The site on this Pseudidiomarina plasmid stabilization protein poses a problem of mixed chemistry. A helix and the neighbouring strands expose methionine, leucine and aromatic side chains among charged and polar ones, so a binder has to cover greasy surface without burying charges that have no partner.

The target sequence is: MIFWEMDALQDRFEFYRFIHAENPIAAERADVHLVKAIQRLEQFPELGVKRPDLPGRFLVIPSLSLTVLYTHELKEAVTTVYILRAWHEKRHYPPPFKQPSANS

The starting nanobody is: QVQLQESGGGLVQAGGSLRLSCAASGFTSSILLMGWYRQAPGKEREFVAAIDIYGNTLYADSVKGRFTISRDNAKNTVYLQMNSLKPEDTAVYYCAALSRDRGPKFRYWGQGTQVTVSS

Residues are numbered sequentially along each chain, not by an antibody scheme. All structures and outcomes here are computed predictions, not measurements.

In the starting model, the binder's CDR2 surrounds target F13 and reaches R17. Binder L33 in CDR1 and L98 in CDR3 lie against target M6 and Q10, while the framework covers the target's first strand. This design is the initial running best, and each candidate is built on the running best and compared with it.

D52E/T57K/L58M ranks far worse. In CDR2, D52 had formed a salt bridge with target R17, L58 had rested on target R12 and F13, and T57 had only grazed F13. The candidate has no reliable pose, so the loss cannot be traced to any one change.

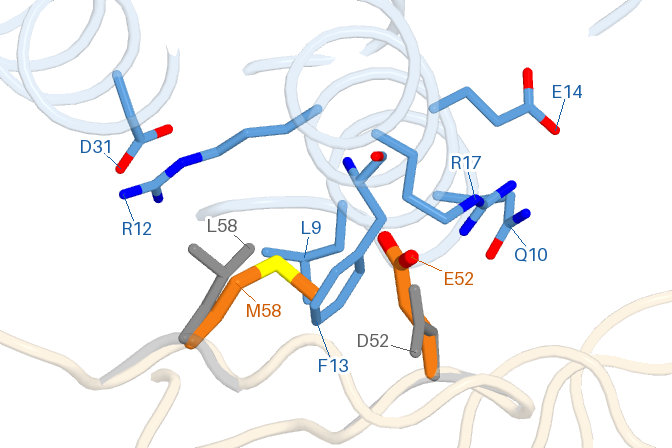
D52E and L58M overlaid on the earlier pose near target R12, F13 and R17, with old side chains gray, new ones orange and target residues blue. Throughout, dashed lines are the polar contacts of just the one model drawn; some don't hold up in repeat predictions, and the text doesn't count them.

A50M/N56F/R102D is predicted to be severely damaging. Binder A50 and N56 both adjoin target F13, whereas R102 has no lasting contact. Two larger side chains may crowd that ring, but the model settles on no arrangement that could confirm it.

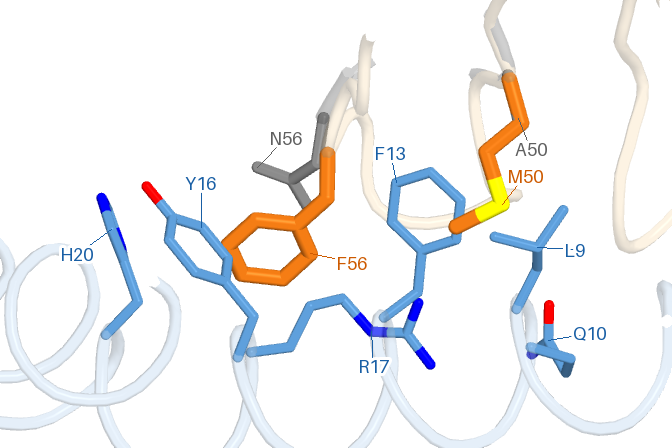
A50M and N56F overlaid on the earlier pose around target F13 and Y16.

With A50Y/L98N/R107T, the modelled interaction gets much weaker. The changes put bulk beside target F13, remove a leucine from target M6 and give up a salt bridge to target E5. Any of these could contribute, and no dependable pose remains.

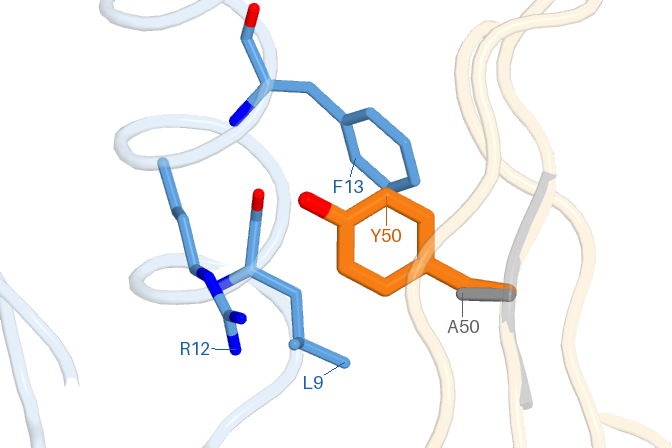
A50Y overlaid on the earlier pose beside target L9, R12 and F13.

L58K alone ranks far worse. The leucine had lain against target R12 and F13, and the lysine variant cannot be placed reliably. A positive charge is probably unwelcome between an arginine and a hydrophobic ring.

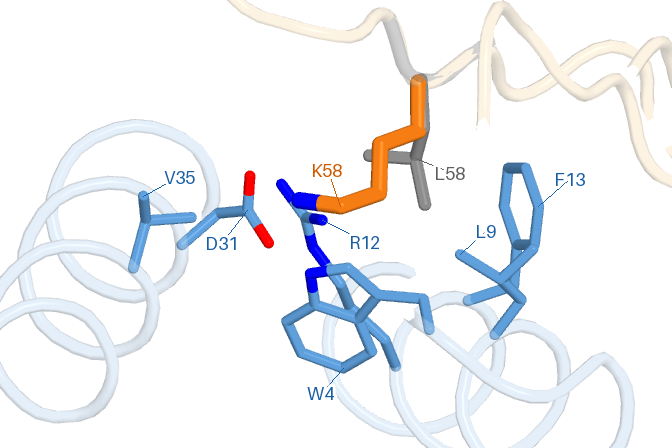
L58K overlaid on the earlier pose near target R12 and F13.

F106K ranks better and becomes the running best. In CDR3, F106 had touched target D7 and K98, while the lysine holds no steady contact. Elsewhere, binder K105 gains a salt bridge to target D7, and framework R45 and F47 meet target F3 and W4, respectively. The benefit seems indirect, perhaps because removing the ring lets K105 reach the aspartate.

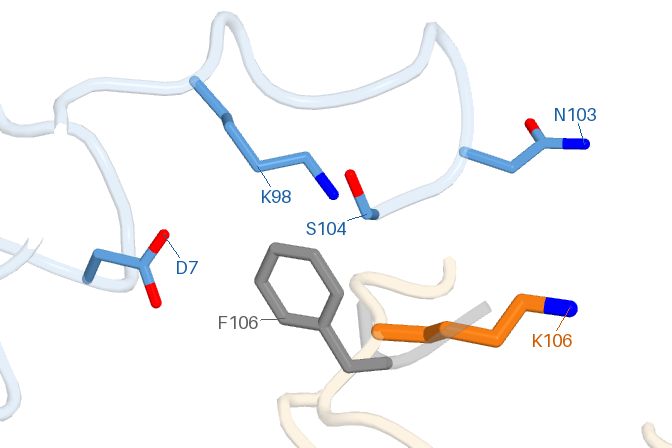
F106K with target D7 and K98.

Predicted affinity decreases sharply with L32T/L33A/K106H, and no convincing pose emerges. Binder L32 and K106 had made little contact, but L33 had covered target M6, L9 and F13. Shortening it to alanine is the likeliest cause, although that change is not isolated.

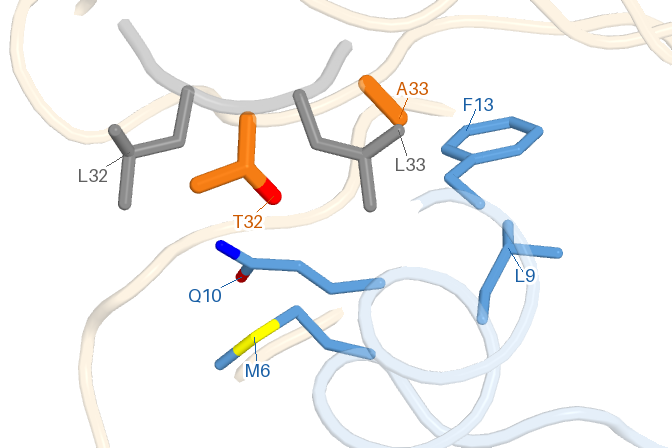
L32T and L33A with target M6, L9, Q10 and F13.

L32F ranks about the same and is not kept. The ring lies against target Q10, which the leucine only brushed. Extra hydrophobic contact with this polar side chain apparently adds little.

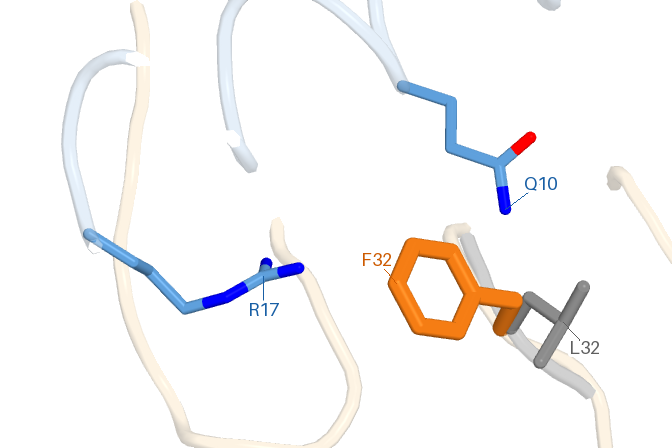
L32F with target Q10 and R17.

D52Q is predicted to be highly damaging. Aspartate had touched target F13 and paired with R17, and the glutamine variant has no trustworthy pose. An amide can hydrogen bond but cannot balance arginine's charge, which suggests that the salt bridge matters.

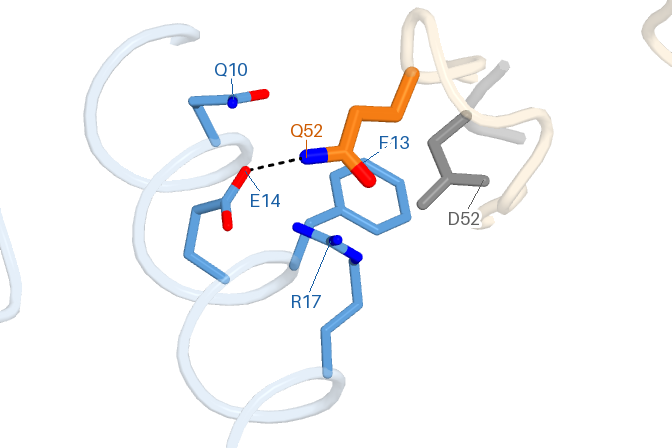
D52Q with target F13, E14 and R17.

L33A/K105S/K106F ranks far worse. It trims the leucine over target M6, L9 and F13, removes the lysine that bonds to target D7 and Q10, and restores the less favorable phenylalanine. The binder's placement becomes uncertain, and all three changes are plausible causes.

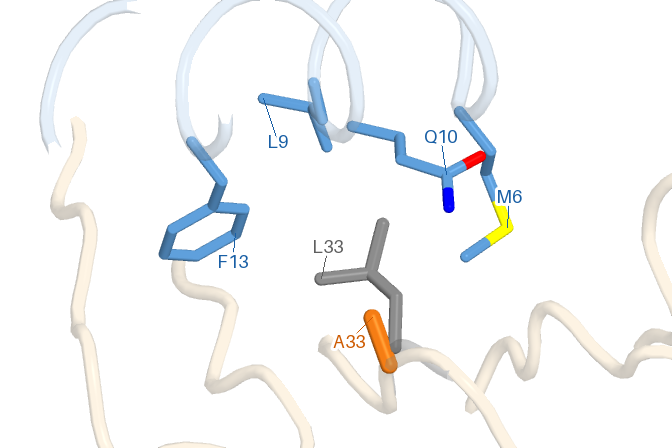
L33A overlaid on the earlier pose against target M6, L9 and F13.

With L58M, the modelled interaction gets much stronger, and the change is carried forward. Methionine keeps the contacts with target R12 and F13 and also reaches Y16. Its unbranched, flexible chain probably follows this surface better than leucine does, without the charge that lysine brought.

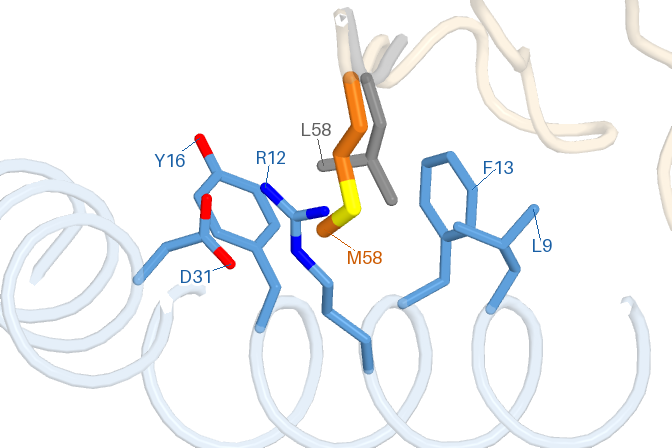
L58M with target R12, F13 and Y16.

L32I/L33F/L98T greatly decreases predicted affinity. Binder L32 is peripheral, but L33 and L98 share the job of covering target M6 and Q10. A ring at 33 may be too large, or threonine at 98 too short and polar; without a credible pose, both remain guesses.

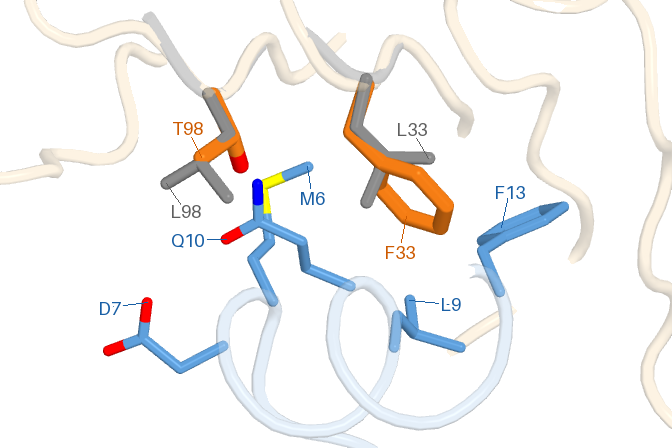
L33F and L98T overlaid on the earlier pose near target M6, Q10 and F13.

L33V/P104L/R107T is predicted to be advantageous, and all three changes join the running best. Valine keeps target M6, Q10 and F13 but releases L9, which binder A50 now touches. T107 stays on target M6 without the salt bridge to E5, and L104, like the proline, makes no stable contact. Binder L98 also gains target D7. The helix may sit more snugly, though no single change can take the credit.

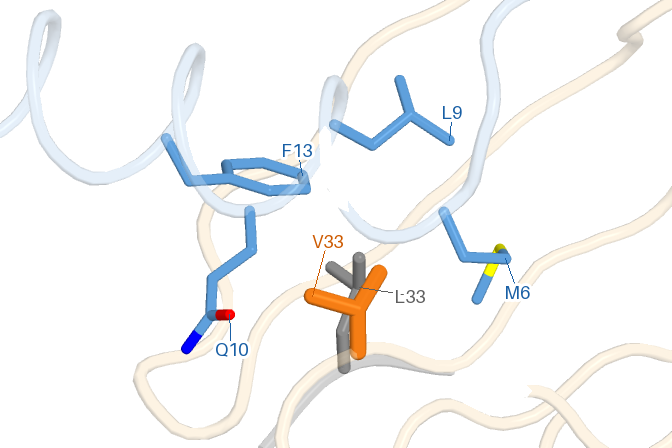
L33V with target M6, L9, Q10 and F13.

I51L/A96I/A97Y ranks far worse. Local contacts hardly differ: binder position 96 still meets target M6, while 51 and 97 remain marginal. However, the salt bridges from binder E44 to target K75 and from binder K105 to target D7 disappear, as does the contact of binder L98 with that aspartate. The added bulk may shift CDR3 and the way the nanobody sits.

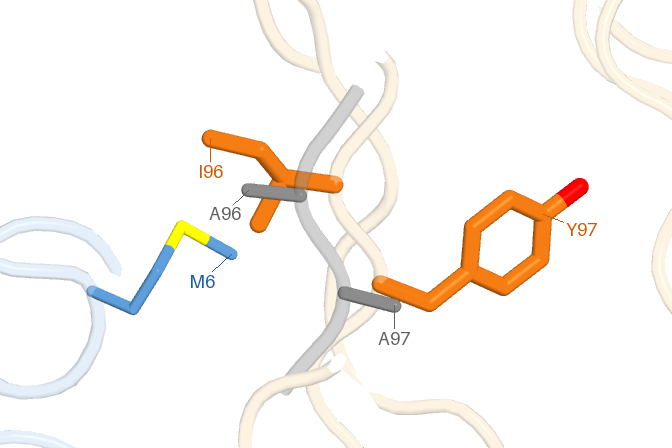
A96I and A97Y with target M6.

The modelled interaction gets far weaker with V33D/G35L/K105R, leaving no reliable pose. Aspartate puts a charge where valine covered target M6 and F13, and leucine adds bulk where glycine skimmed M6. Arginine retains the charge that paired with target D7, so it seems the mildest change, but it is not tested alone.

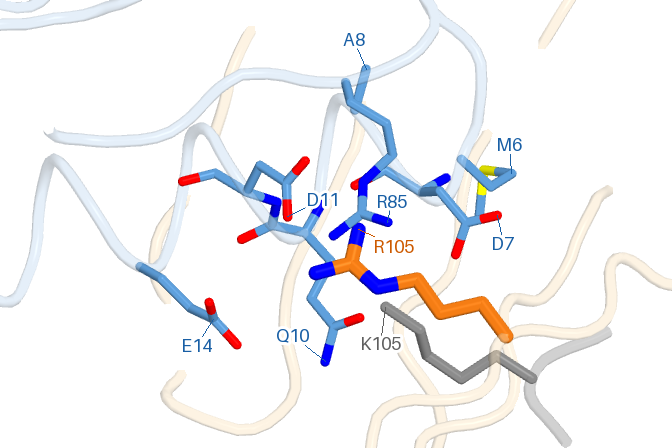
K105R overlaid on the earlier pose near target D7, Q10 and R85.

M58L, a reversion, ranks worse. Both side chains touch target R12 and F13, and in this background methionine no longer reaches Y16. The contacts therefore do not explain the difference, but the preference for methionine holds in both directions.

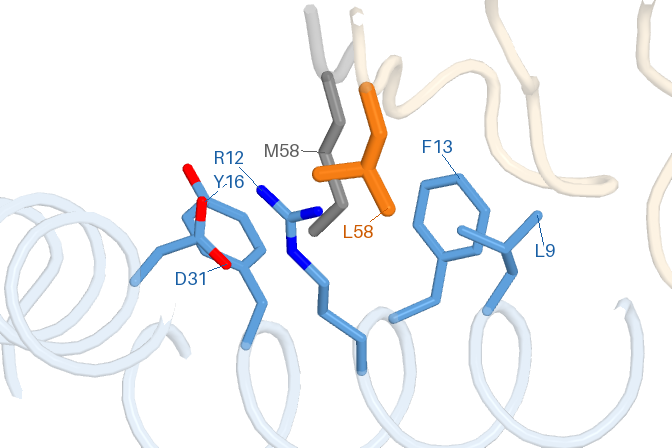
M58L with target R12, F13 and Y16.

V33G/T57E/L98F is predicted to be very damaging, and the complex becomes ill defined. Glycine removes the side chain covering target M6, Q10 and F13, while phenylalanine must fit where leucine met target M6, D7 and Q10. A cavity, crowding or the new charge at binder position 57 could each be responsible.

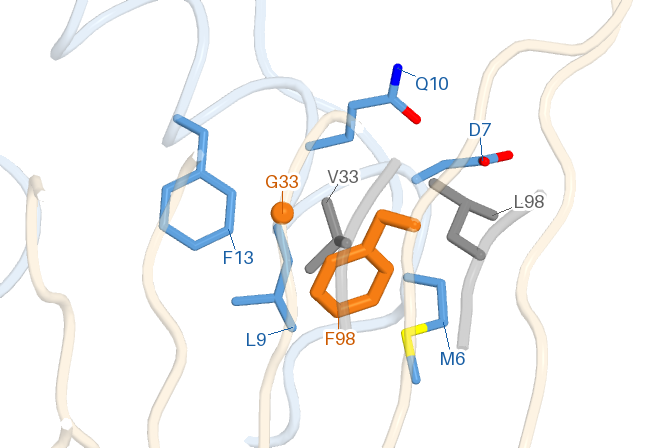
V33G and L98F with target M6, D7, Q10 and F13.

Predicted affinity decreases with L98N. Asparagine still touches target M6 and forms hydrogen bonds to D7 and Q10, but binder K105 loses its bonds to those same residues. The amide appears to displace a useful partner while giving the methionine less hydrophobic cover.

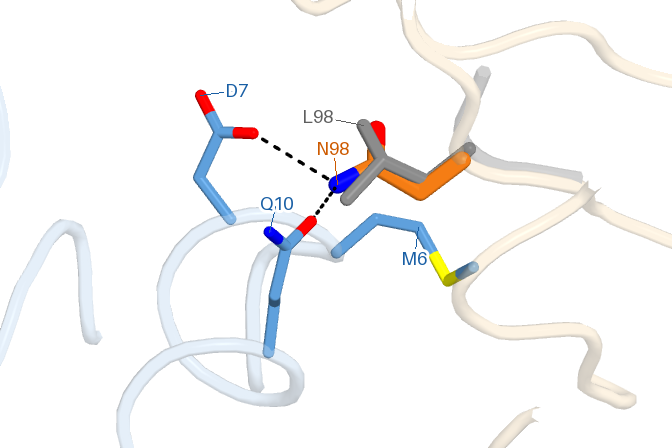
L98N with target M6, D7 and Q10.

Y54R/N56Y/M58L ranks worse. Y56 adds target R17 and H20 to its contacts with F13 and Y16, but R54 sets a positive charge beside R17. Binder E44 also loses target K75, and binder A50 loses target L9. Since M58L is unfavorable alone, the effect of the other two changes is unclear.

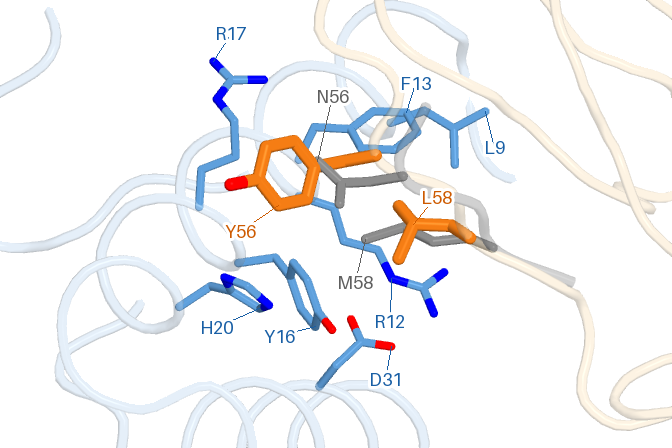
N56Y and M58L with target F13, Y16, R17 and H20.

D52E is predicted to be tolerated, ranking about level, and is not carried forward. Glutamate keeps the contact with target F13 and the salt bridge to R17, and now lies along that arginine, while binder A50 loses target L9. Set beside D52Q, this suggests that charge matters more than length. It also casts suspicion on T57K in D52E/T57K/L58M, although the background differs.

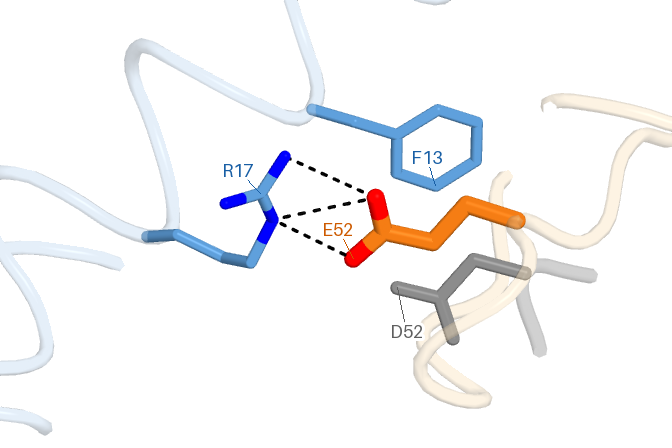
D52E with target F13 and R17.

The overall best design carries L33V/L58M/P104L/F106K/R107T and ranks far better than the start, with a confidently predicted interface.

Its sequence is: QVQLQESGGGLVQAGGSLRLSCAASGFTSSILVMGWYRQAPGKEREFVAAIDIYGNTMYADSVKGRFTISRDNAKNTVYLQMNSLKPEDTAVYYCAALSRDRGLKKTYWGQGTQVTVSS

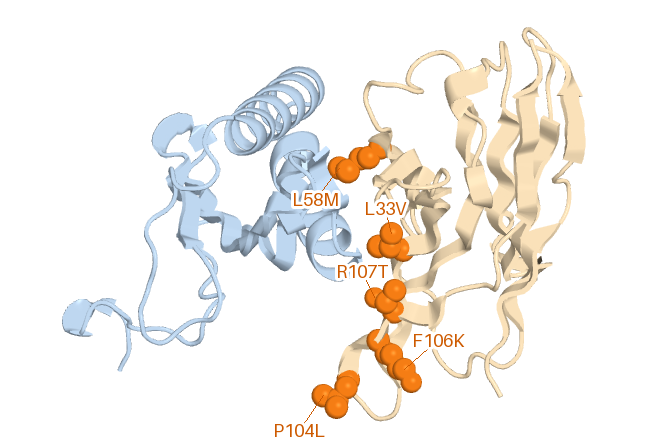
The final complex, with the target pale blue, the binder pale orange and side chains that differ from the start as orange spheres.

The predictions favor a binder that covers target M6, L9 and F13 with modestly sized hydrophobic side chains. The clearest preferences are methionine at binder position 58, over leucine and especially lysine, and leucine over asparagine at 98. Valine or leucine suits 33. Small residues at 35, 50 and 96 look safest, though that evidence comes only from combined changes. Framework Y37, E44, R45 and F47 complete the modelled interface along the target's first strand, but are never varied.

Around this core, the predictions favor an acid at binder position 52 for target R17, and lysine over phenylalanine at 106, possibly so that binder K105 can pair with target D7. The salt bridge to target E5 appears dispensable. They argue against neutralizing position 52 or placing a positive charge beside target R12 and, less certainly, against tiny, aromatic or charged residues at 33 and charges at 57. New contacts alone do not ensure higher predicted affinity, particularly when they displace an existing charge pair.